A methionine sits exposed on one helix of the target, a TetR family transcriptional regulator from Actinomycetes, amid small and nonpolar side chains with charged ones farther out. An 82-residue helical minibinder lies against this surface.

Target sequence: MCADRPYHHGDLRNRLLERAELALREHGVEQLSLRQLARDAGVTHNAPSRHFADKQALLDALAVTGFQRLGAALDAVAGEAEPLPFEGRFRVLARAYLDFALENPALLSLMFARKHSPTGGTEMGAAVMTAFTLPVTLTADAQSRGEIIDGDPLRIGWTVAIALQGLASFVTAGLVGDDGVDALLNETVTNLIHGLHPRP

Starting binder: DDDDEYEEALEELEELASDGDAEEVYEFLSKFDFEELKEILEFAKDPKIKAKLKTPEERRAYVKAVGLIYIFIEYNYGEDFS

Modelled complex:
Amino acid sequence: MCADRPYHHGDLRNRLLERAELALREHGVEQLSLRQLARDAGVTHNAPSRHFADKQALLDALAVTGFQRLGAALDAVAGEAEPLPFEGRFRVLARAYLDFALENPALLSLMFARKHSPTGGTEMGAAVMTAFTLPVTLTADAQSRGEIIDGDPLRIGWTVAIALQGLASFVTAGLVGDDGVDALLNETVTNLIHGLHPRP
Amino acid sequence: DDDDEYEEALEELEELASDGDAEEVYEFLSKFDFEELKEILEFAKDPKIKAKLKTPEERRAYVKAVGLIYIFIEYNYGEDFS
């Protein structure tokens, strides 16, 4: 057993996940190592195997955490946007998604790579639902009130996600300066919303 | 009657979604196959069902339940994977 410290009551699993997220950000998924994470957490090299069977289990857990965090980020802004009409609520959620993507590019990439992992099970499915419930219900609600075109709300969601992911990629690559991000997001959302207007 | 069965399923989903446990919602939807989920979704879109919604809370629960069925179908039975 690594150092016995009774007043350190932290969950080793959560500490390993926090360390894994930092390592992912700094060095990418290929450099993640359970042994290195144990060393960085100050525990024996065997301690992580009690929480993660292998690297794939660690990656699944990290992706689950990512979806839960995305869901929480969207929920955090939804209450403030509730009185707004669809367009305003859509802009607020689009901003929150873009901020998440810009702050967490490696984590987001991992989340999508692991979304359908064979080992993810019910926990992964529930996490994905947590992340996307609010955007999908916003879209479906707007459709039911005739504010946007009919159709599968998930197809609409794909169009929006593609546009926002493209914007995030250009910002991360340095093609859009920090000063231009707000304007370009607003223009992108405006054009998406115009494309969603009902047709007589 | 199939409509009674689907109405009970929709009401239970609305209740589970209101209580906020995402794993319970996922496990509940997992009990239905793809065809059943499509039938529940089509049933939920019946104007008769929308006519029963009298409060904003009932409307929010209904819209959330419909959205959850869409997400579950896409996650488990989506058309394409890149």

All structures and binding outcomes here are computed predictions, not measurements. Each round makes one or more swaps in the current lead, the best binder so far.

Q: The binder's Glu23 rests against the target's Ala126, close to its Glu123. What does Glu23Val do?

A: It outperforms the starting design in silico and is carried forward. Valine keeps the Ala126 contact, though the binder's Glu27 loses a hydrogen bond to the target's Thr122. The gain probably comes from ending the repulsion between two glutamates.

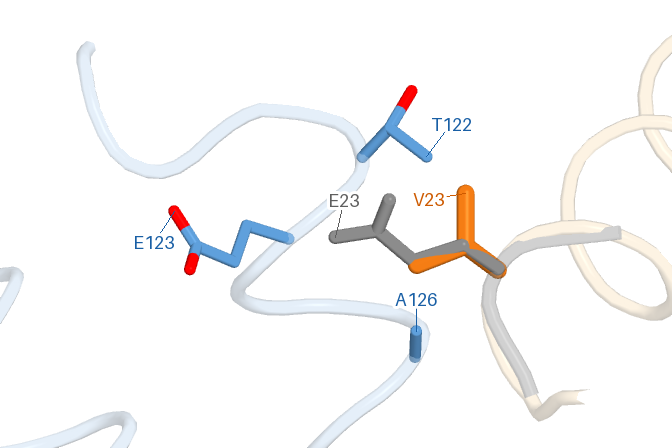
Glu23Val, with the old side chain gray, the new one orange and the target's Thr122, Glu123 and Ala126 blue. The close-ups each come from a single predicted structure, whose polar contacts are dashed; a bond that most other predictions lack is treated as absent in the text.

Q: Binder Glu27 touches target Thr122, Lys64 touches Thr133, and Tyr70 covers Asp152, Pro153 and Leu154. Binder Tyr75 hydrogen-bonds to target Lys115 and His116 and meets Gly125 and Val128. How do Glu27Ile, Lys64Val, Tyr70His and Tyr75Phe fare together?

A: They underperform badly in silico and are dropped. Ile27 only grazes Thr122, Val64 moves to target Thr137, and His70 keeps just Asp152. Phe75, lacking the hydroxyl, makes neither hydrogen bond. The lost tyrosine contacts are plausible causes, but no swap is isolated.

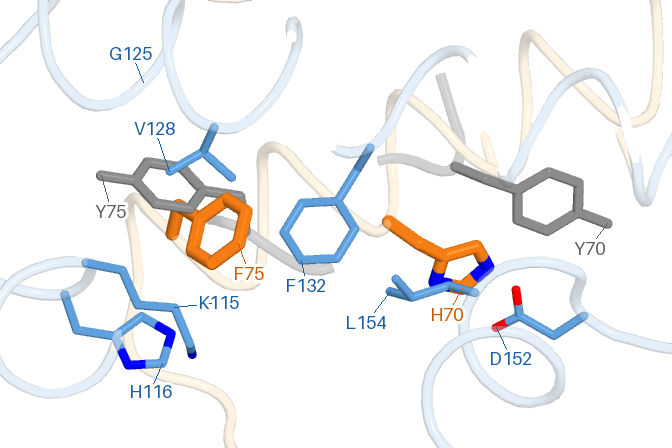
Tyr75Phe and Tyr70His, with target residues including Lys115, His116, Asp152 and Leu154.

Q: What about Val63Phe, where the binder's valine meets the target's Thr137, Ala140 and Asp141?

A: In silico it outperforms the current lead and replaces it. Phe63 spans Ala140, Asp141 and target Ser144, and its backbone hydrogen-bonds to Thr137. Binder Arg59 regains the salt bridge to Asp141 and hydrogen bond to Ser144 that it had at the start. The ring probably fills this patch better, outweighing contacts lost by binder Glu27 and Lys64.

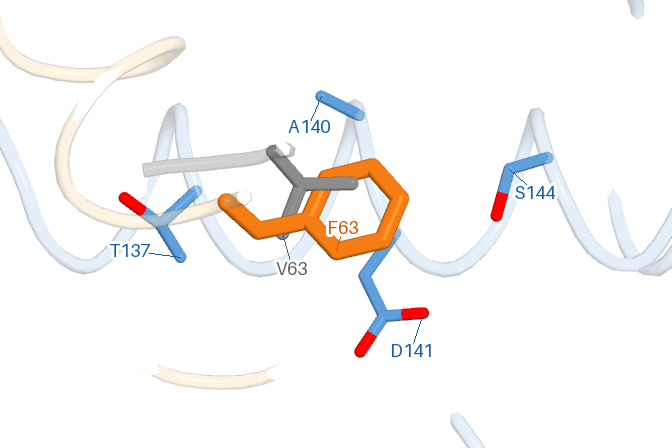
Val63Phe beside target Thr137, Ala140, Asp141 and Ser144.

Q: Binder Val25 just brushes target Met129. What follows from Val25Ala?

A: The design ties with the current lead in silico and is not kept. Alanine touches Met129 just as lightly, suggesting a peripheral position.

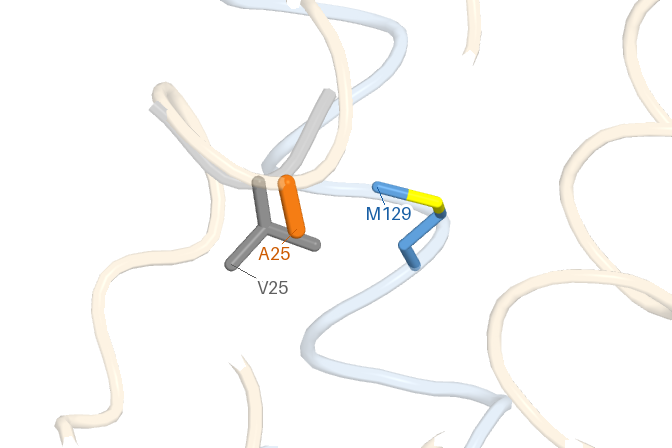
Val25Ala near target Met129.

Q: Binder Arg60 has no consistent partner on the target. How does Arg60Lys do?

A: It comes out level in silico, so arginine stays. Lysine forms a salt bridge with the target's Glu82, but such pairs may add little where water competes for the charges.

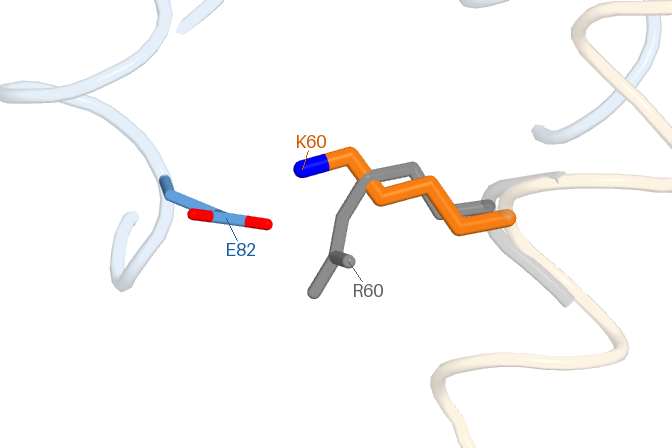
Arg60Lys with target Glu82.

Q: Binder Leu68 lies against target Met129 and Thr133. What happens with Leu68Ser?

A: Performance in silico hardly moves, and leucine is retained. The small, polar serine nearly loses both contacts, so they appear dispensable here.

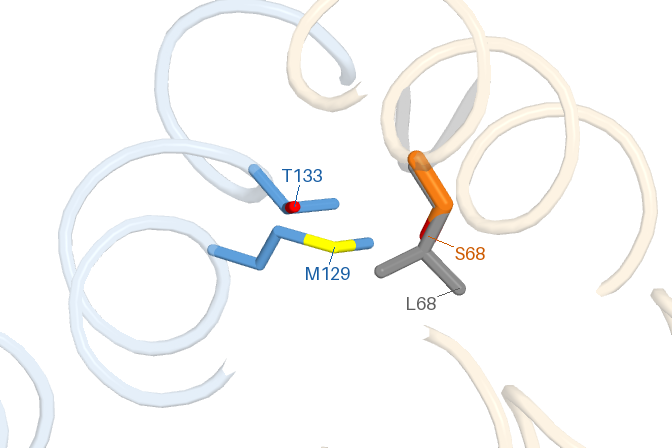
Leu68Ser beside target Met129 and Thr133.

Q: Binder Tyr26 covers target Thr122, Gly125, Ala126 and Met129, while Glu74 touches Leu154 and hydrogen-bonds to Trp158. Binder Tyr75 bonds to target Lys115 and His116, and Phe81 grazes Asp152. What comes of Tyr26Asp, Glu74Met, Tyr75Val and Phe81Arg?

A: The set underperforms by a wide margin in silico and is discarded. Asp26 keeps only Ala126, and Val75 only target Val128. Met74 meets Lys115, Leu154 and target Phe132, while Arg81 brushes His116. Binder Arg59 and Phe63 lose their polar links. Removing both tyrosine rings probably costs much of the fit, though the blame cannot be divided.

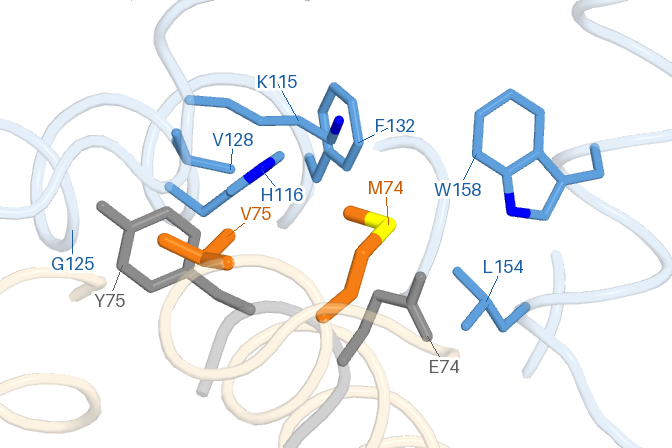
Tyr75Val and Glu74Met, with target residues including Lys115, Val128, Phe132 and Trp158.

Q: Binder Val23 skims target Thr122 and Ala126, and Lys64 skims Thr133 and Thr137. Binder Leu68 contacts target Met129 and Thr133, and Tyr70 covers Val136, Pro153 and Leu154. What do Val23Gly, Lys64Ile, Leu68Ile and Tyr70His bring?

A: In silico they heavily underperform the current lead, which stands. Gly23 grazes Ala126, Ile64 settles on Thr137, and Ile68 keeps leucine's partners. His70 leaves Val136 and Pro153 for target Asp152 and Arg155, hydrogen-bonding to the aspartate. The whole binder shifts, gaining a salt bridge from its Lys50 to target Asp150 but losing Arg59's. The new polar contacts may be poor compensation for the nonpolar ones, although any of the swaps could contribute.

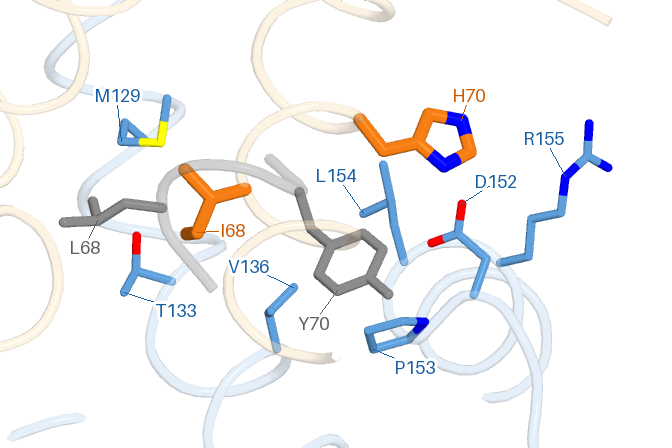
Tyr70His and Leu68Ile, with target residues including Met129, Val136, Asp152 and Leu154.

Q: Binder Ile71 sits against target Met129, Phe132 and Val136. Binder Val66 grazes target Ala140, Phe81 grazes Asp152, and Lys45 has no regular contact. How do Lys45Arg, Val66Leu, Ile71Val and Phe81Tyr fare?

A: Together they outperform the current lead in silico, and all four are carried forward. The shorter Val71 keeps the same nonpolar partners, while the other three make no lasting contact with the target. The contacts do not explain the gain, and no single swap can be credited.

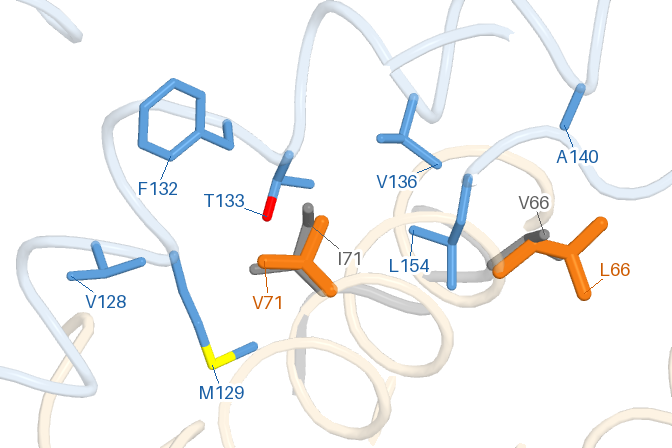
Ile71Val and Val66Leu, with target residues including Met129, Phe132, Val136 and Ala140.

Q: Binder Gly67 lightly touches target Thr133, Val136 and Thr137. What is the effect of Gly67Gln?

A: This swap alone underperforms sharply in silico, so glycine stays. Glutamine presses on Thr137, and binder Arg59 loses its links to target Asp141 and Ser144. The helices probably approach too closely here to admit a long side chain.

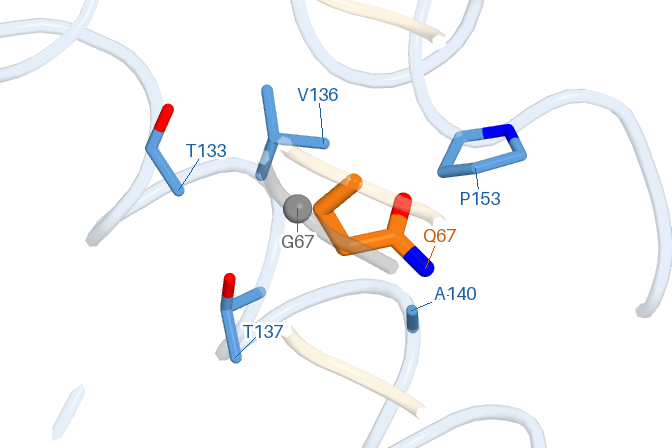
Gly67Gln facing target Thr133, Val136, Thr137, Ala140 and Pro153.

Q: Ser82, at the binder's tip, makes no regular target contact. What does Ser82Lys do?

A: It matches the current lead in silico and is set aside. Lysine only brushes target Arg155, probably too fleetingly to matter.

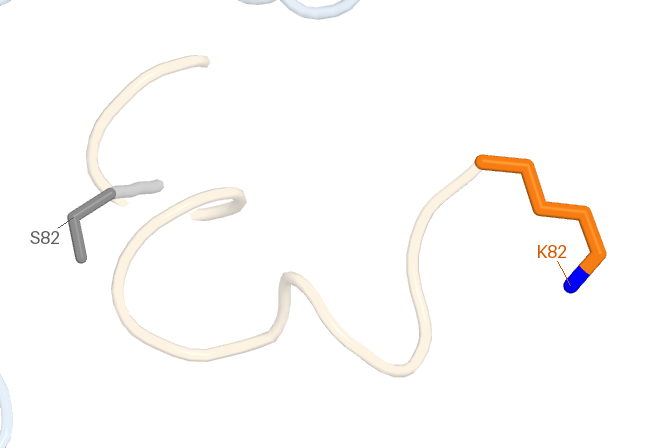
Ser82Lys, with the old binder laid onto the new pose and no target residue close enough to draw.

Q: Binder Glu74 touches target Leu154 and hydrogen-bonds to Trp158. How about Glu74Trp?

A: The result in silico is a draw, and glutamate remains. Tryptophan spreads across target Lys115, Val128, Phe132, Leu154 and Trp158, but binder Tyr70 loses Leu154. That loss and the missing hydrogen bond may cancel the added contact.

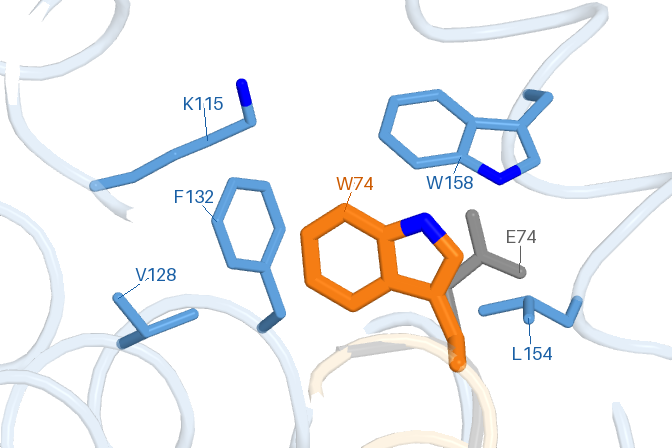
Glu74Trp among target Lys115, Val128, Phe132, Leu154 and Trp158.

Q: What does Ser82Asn do at the binder's tip, where serine has no firm partner?

A: It performs on a par with the current lead in silico and is not adopted. Asparagine skims target Arg155 and Trp158, and binder Glu74 settles against Trp158, changes apparently too small to count.

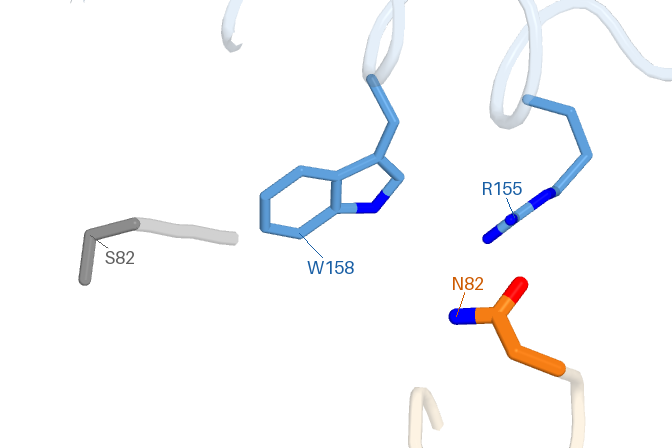
Ser82Asn near target Arg155 and Trp158, with the old binder laid onto the new pose.

Q: Binder Phe63 spans target Ala140, Asp141 and Ser144, and Leu68 meets Met129 and Thr133. Binder Val25 grazes Met129, while Asp80 has no settled contact. What results from Val25Pro, Phe63Leu, Leu68Lys and Asp80Ser?

A: The combination underperforms in silico and is dropped. Leu63 keeps the backbone bond to target Thr137 but gives up Ala140 and Ser144, while the other three positions touch what they did before. Reduced coverage, a proline within a helix, or a charge beside Met129 could each be responsible.

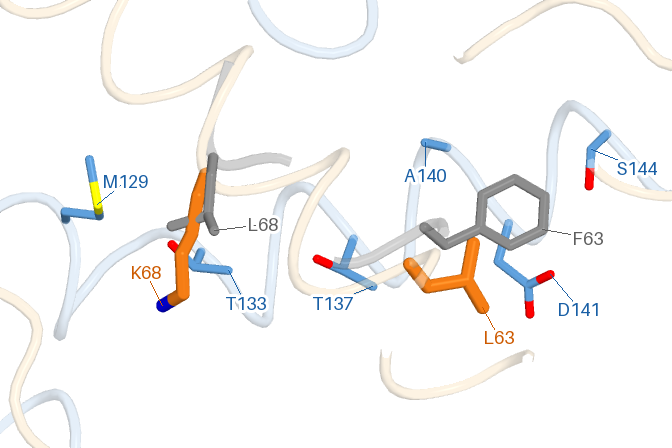
Phe63Leu and Leu68Lys, with target residues including Met129, Thr137, Asp141 and Ser144.

Q: Binder Val25 still only grazes target Met129. How does Val25Ala fare in the current lead?

A: Again the two are level in silico, and valine stays. Alanine makes the same faint contact, consistent with a minor role at the interface.

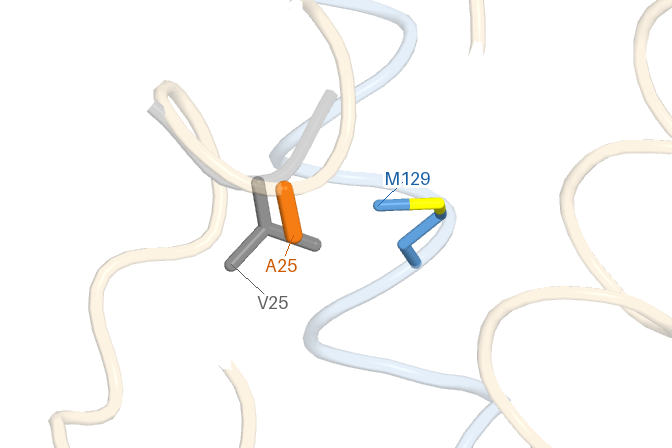
Val25Ala beside target Met129.

Q: Tyr6, in the binder's first helix, has no sustained target contact. What happens with Tyr6Ala?

A: Little changes in silico, and the swap is not kept. Alanine finds no partner either, so this ring seems unnecessary for the predicted binding.

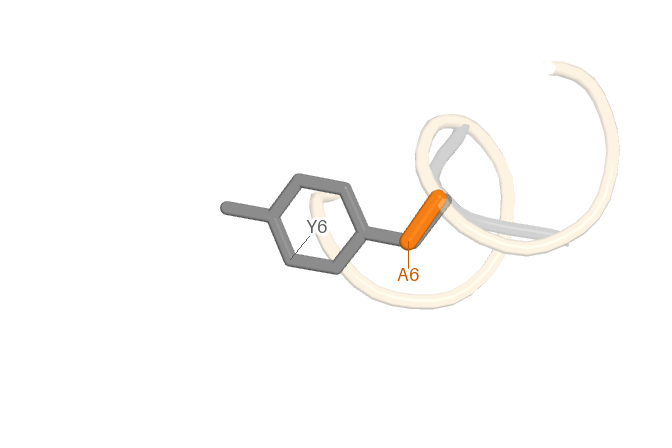
Tyr6Ala, with no target residue near enough to draw.

Q: Gly78 lies in a binder loop without a regular target partner. What does Gly78Phe do?

A: It ties in silico, leaving the current lead in place. Binder Glu74 gains a salt bridge to target Lys115, but the new ring finds no stable contact, which may be why it adds nothing.

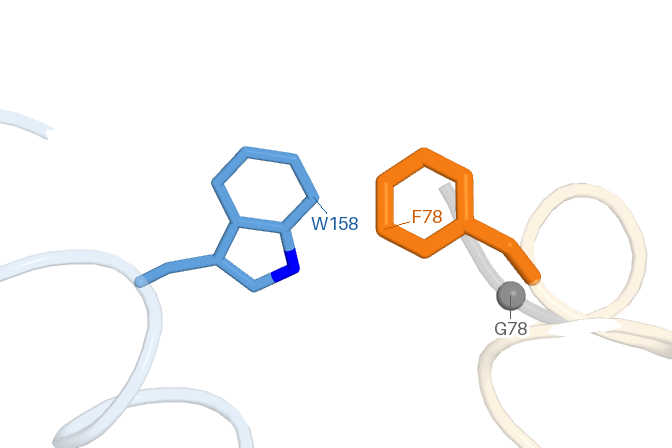
Gly78Phe near target Trp158.

Q: Which design is best overall?

A: The one combining Glu23Val, Lys45Arg, Val63Phe, Val66Leu, Ile71Val and Phe81Tyr. It far outperforms the start in silico, and its interface is predicted with confidence.

Final binder: DDDDEYEEALEELEELASDGDAVEVYEFLSKFDFEELKEILEFARDPKIKAKLKTPEERRAYFKALGLIYVFIEYNYGEDYS

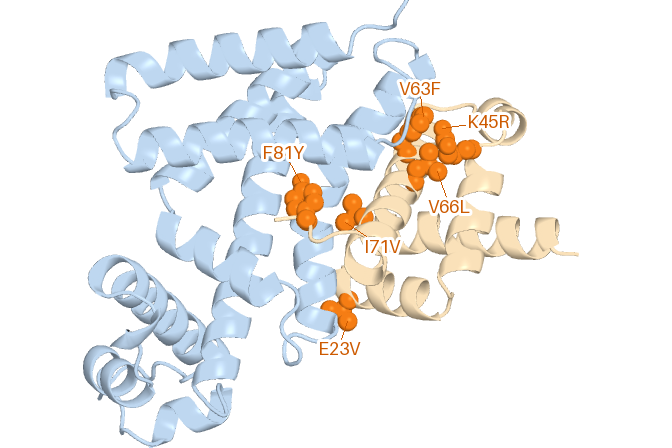
The final complex, with the target pale blue, the binder pale orange and side chains that differ from the start as orange spheres.

Q: What does this target want from a binder?

A: The predictions favor nonpolar cover around the target's Met129, supplied by binder Tyr26, Leu68, Val71 and Phe72, although position 68 tolerates serine. Single swaps support an uncharged residue at binder position 23, near target Glu123, and a phenyl ring at 63, over target Ala140, Asp141 and Ser144. They also favor glycine at 67, where room appears scarce.

The best model keeps binder Tyr70 on target Val136, Pro153 and Leu154, binder Tyr75 hydrogen-bonded to the backbone of target Lys115, and binder Arg59 paired with target Asp141. Every round replacing Tyr26, Tyr70 or Tyr75 does far worse, though always with other swaps present. Extra bulk at 74 and single swaps in the binder's tail bring no predicted benefit. The changes to avoid are a negative charge at 23, a long side chain at 67 and, less certainly, the loss of those interface tyrosines.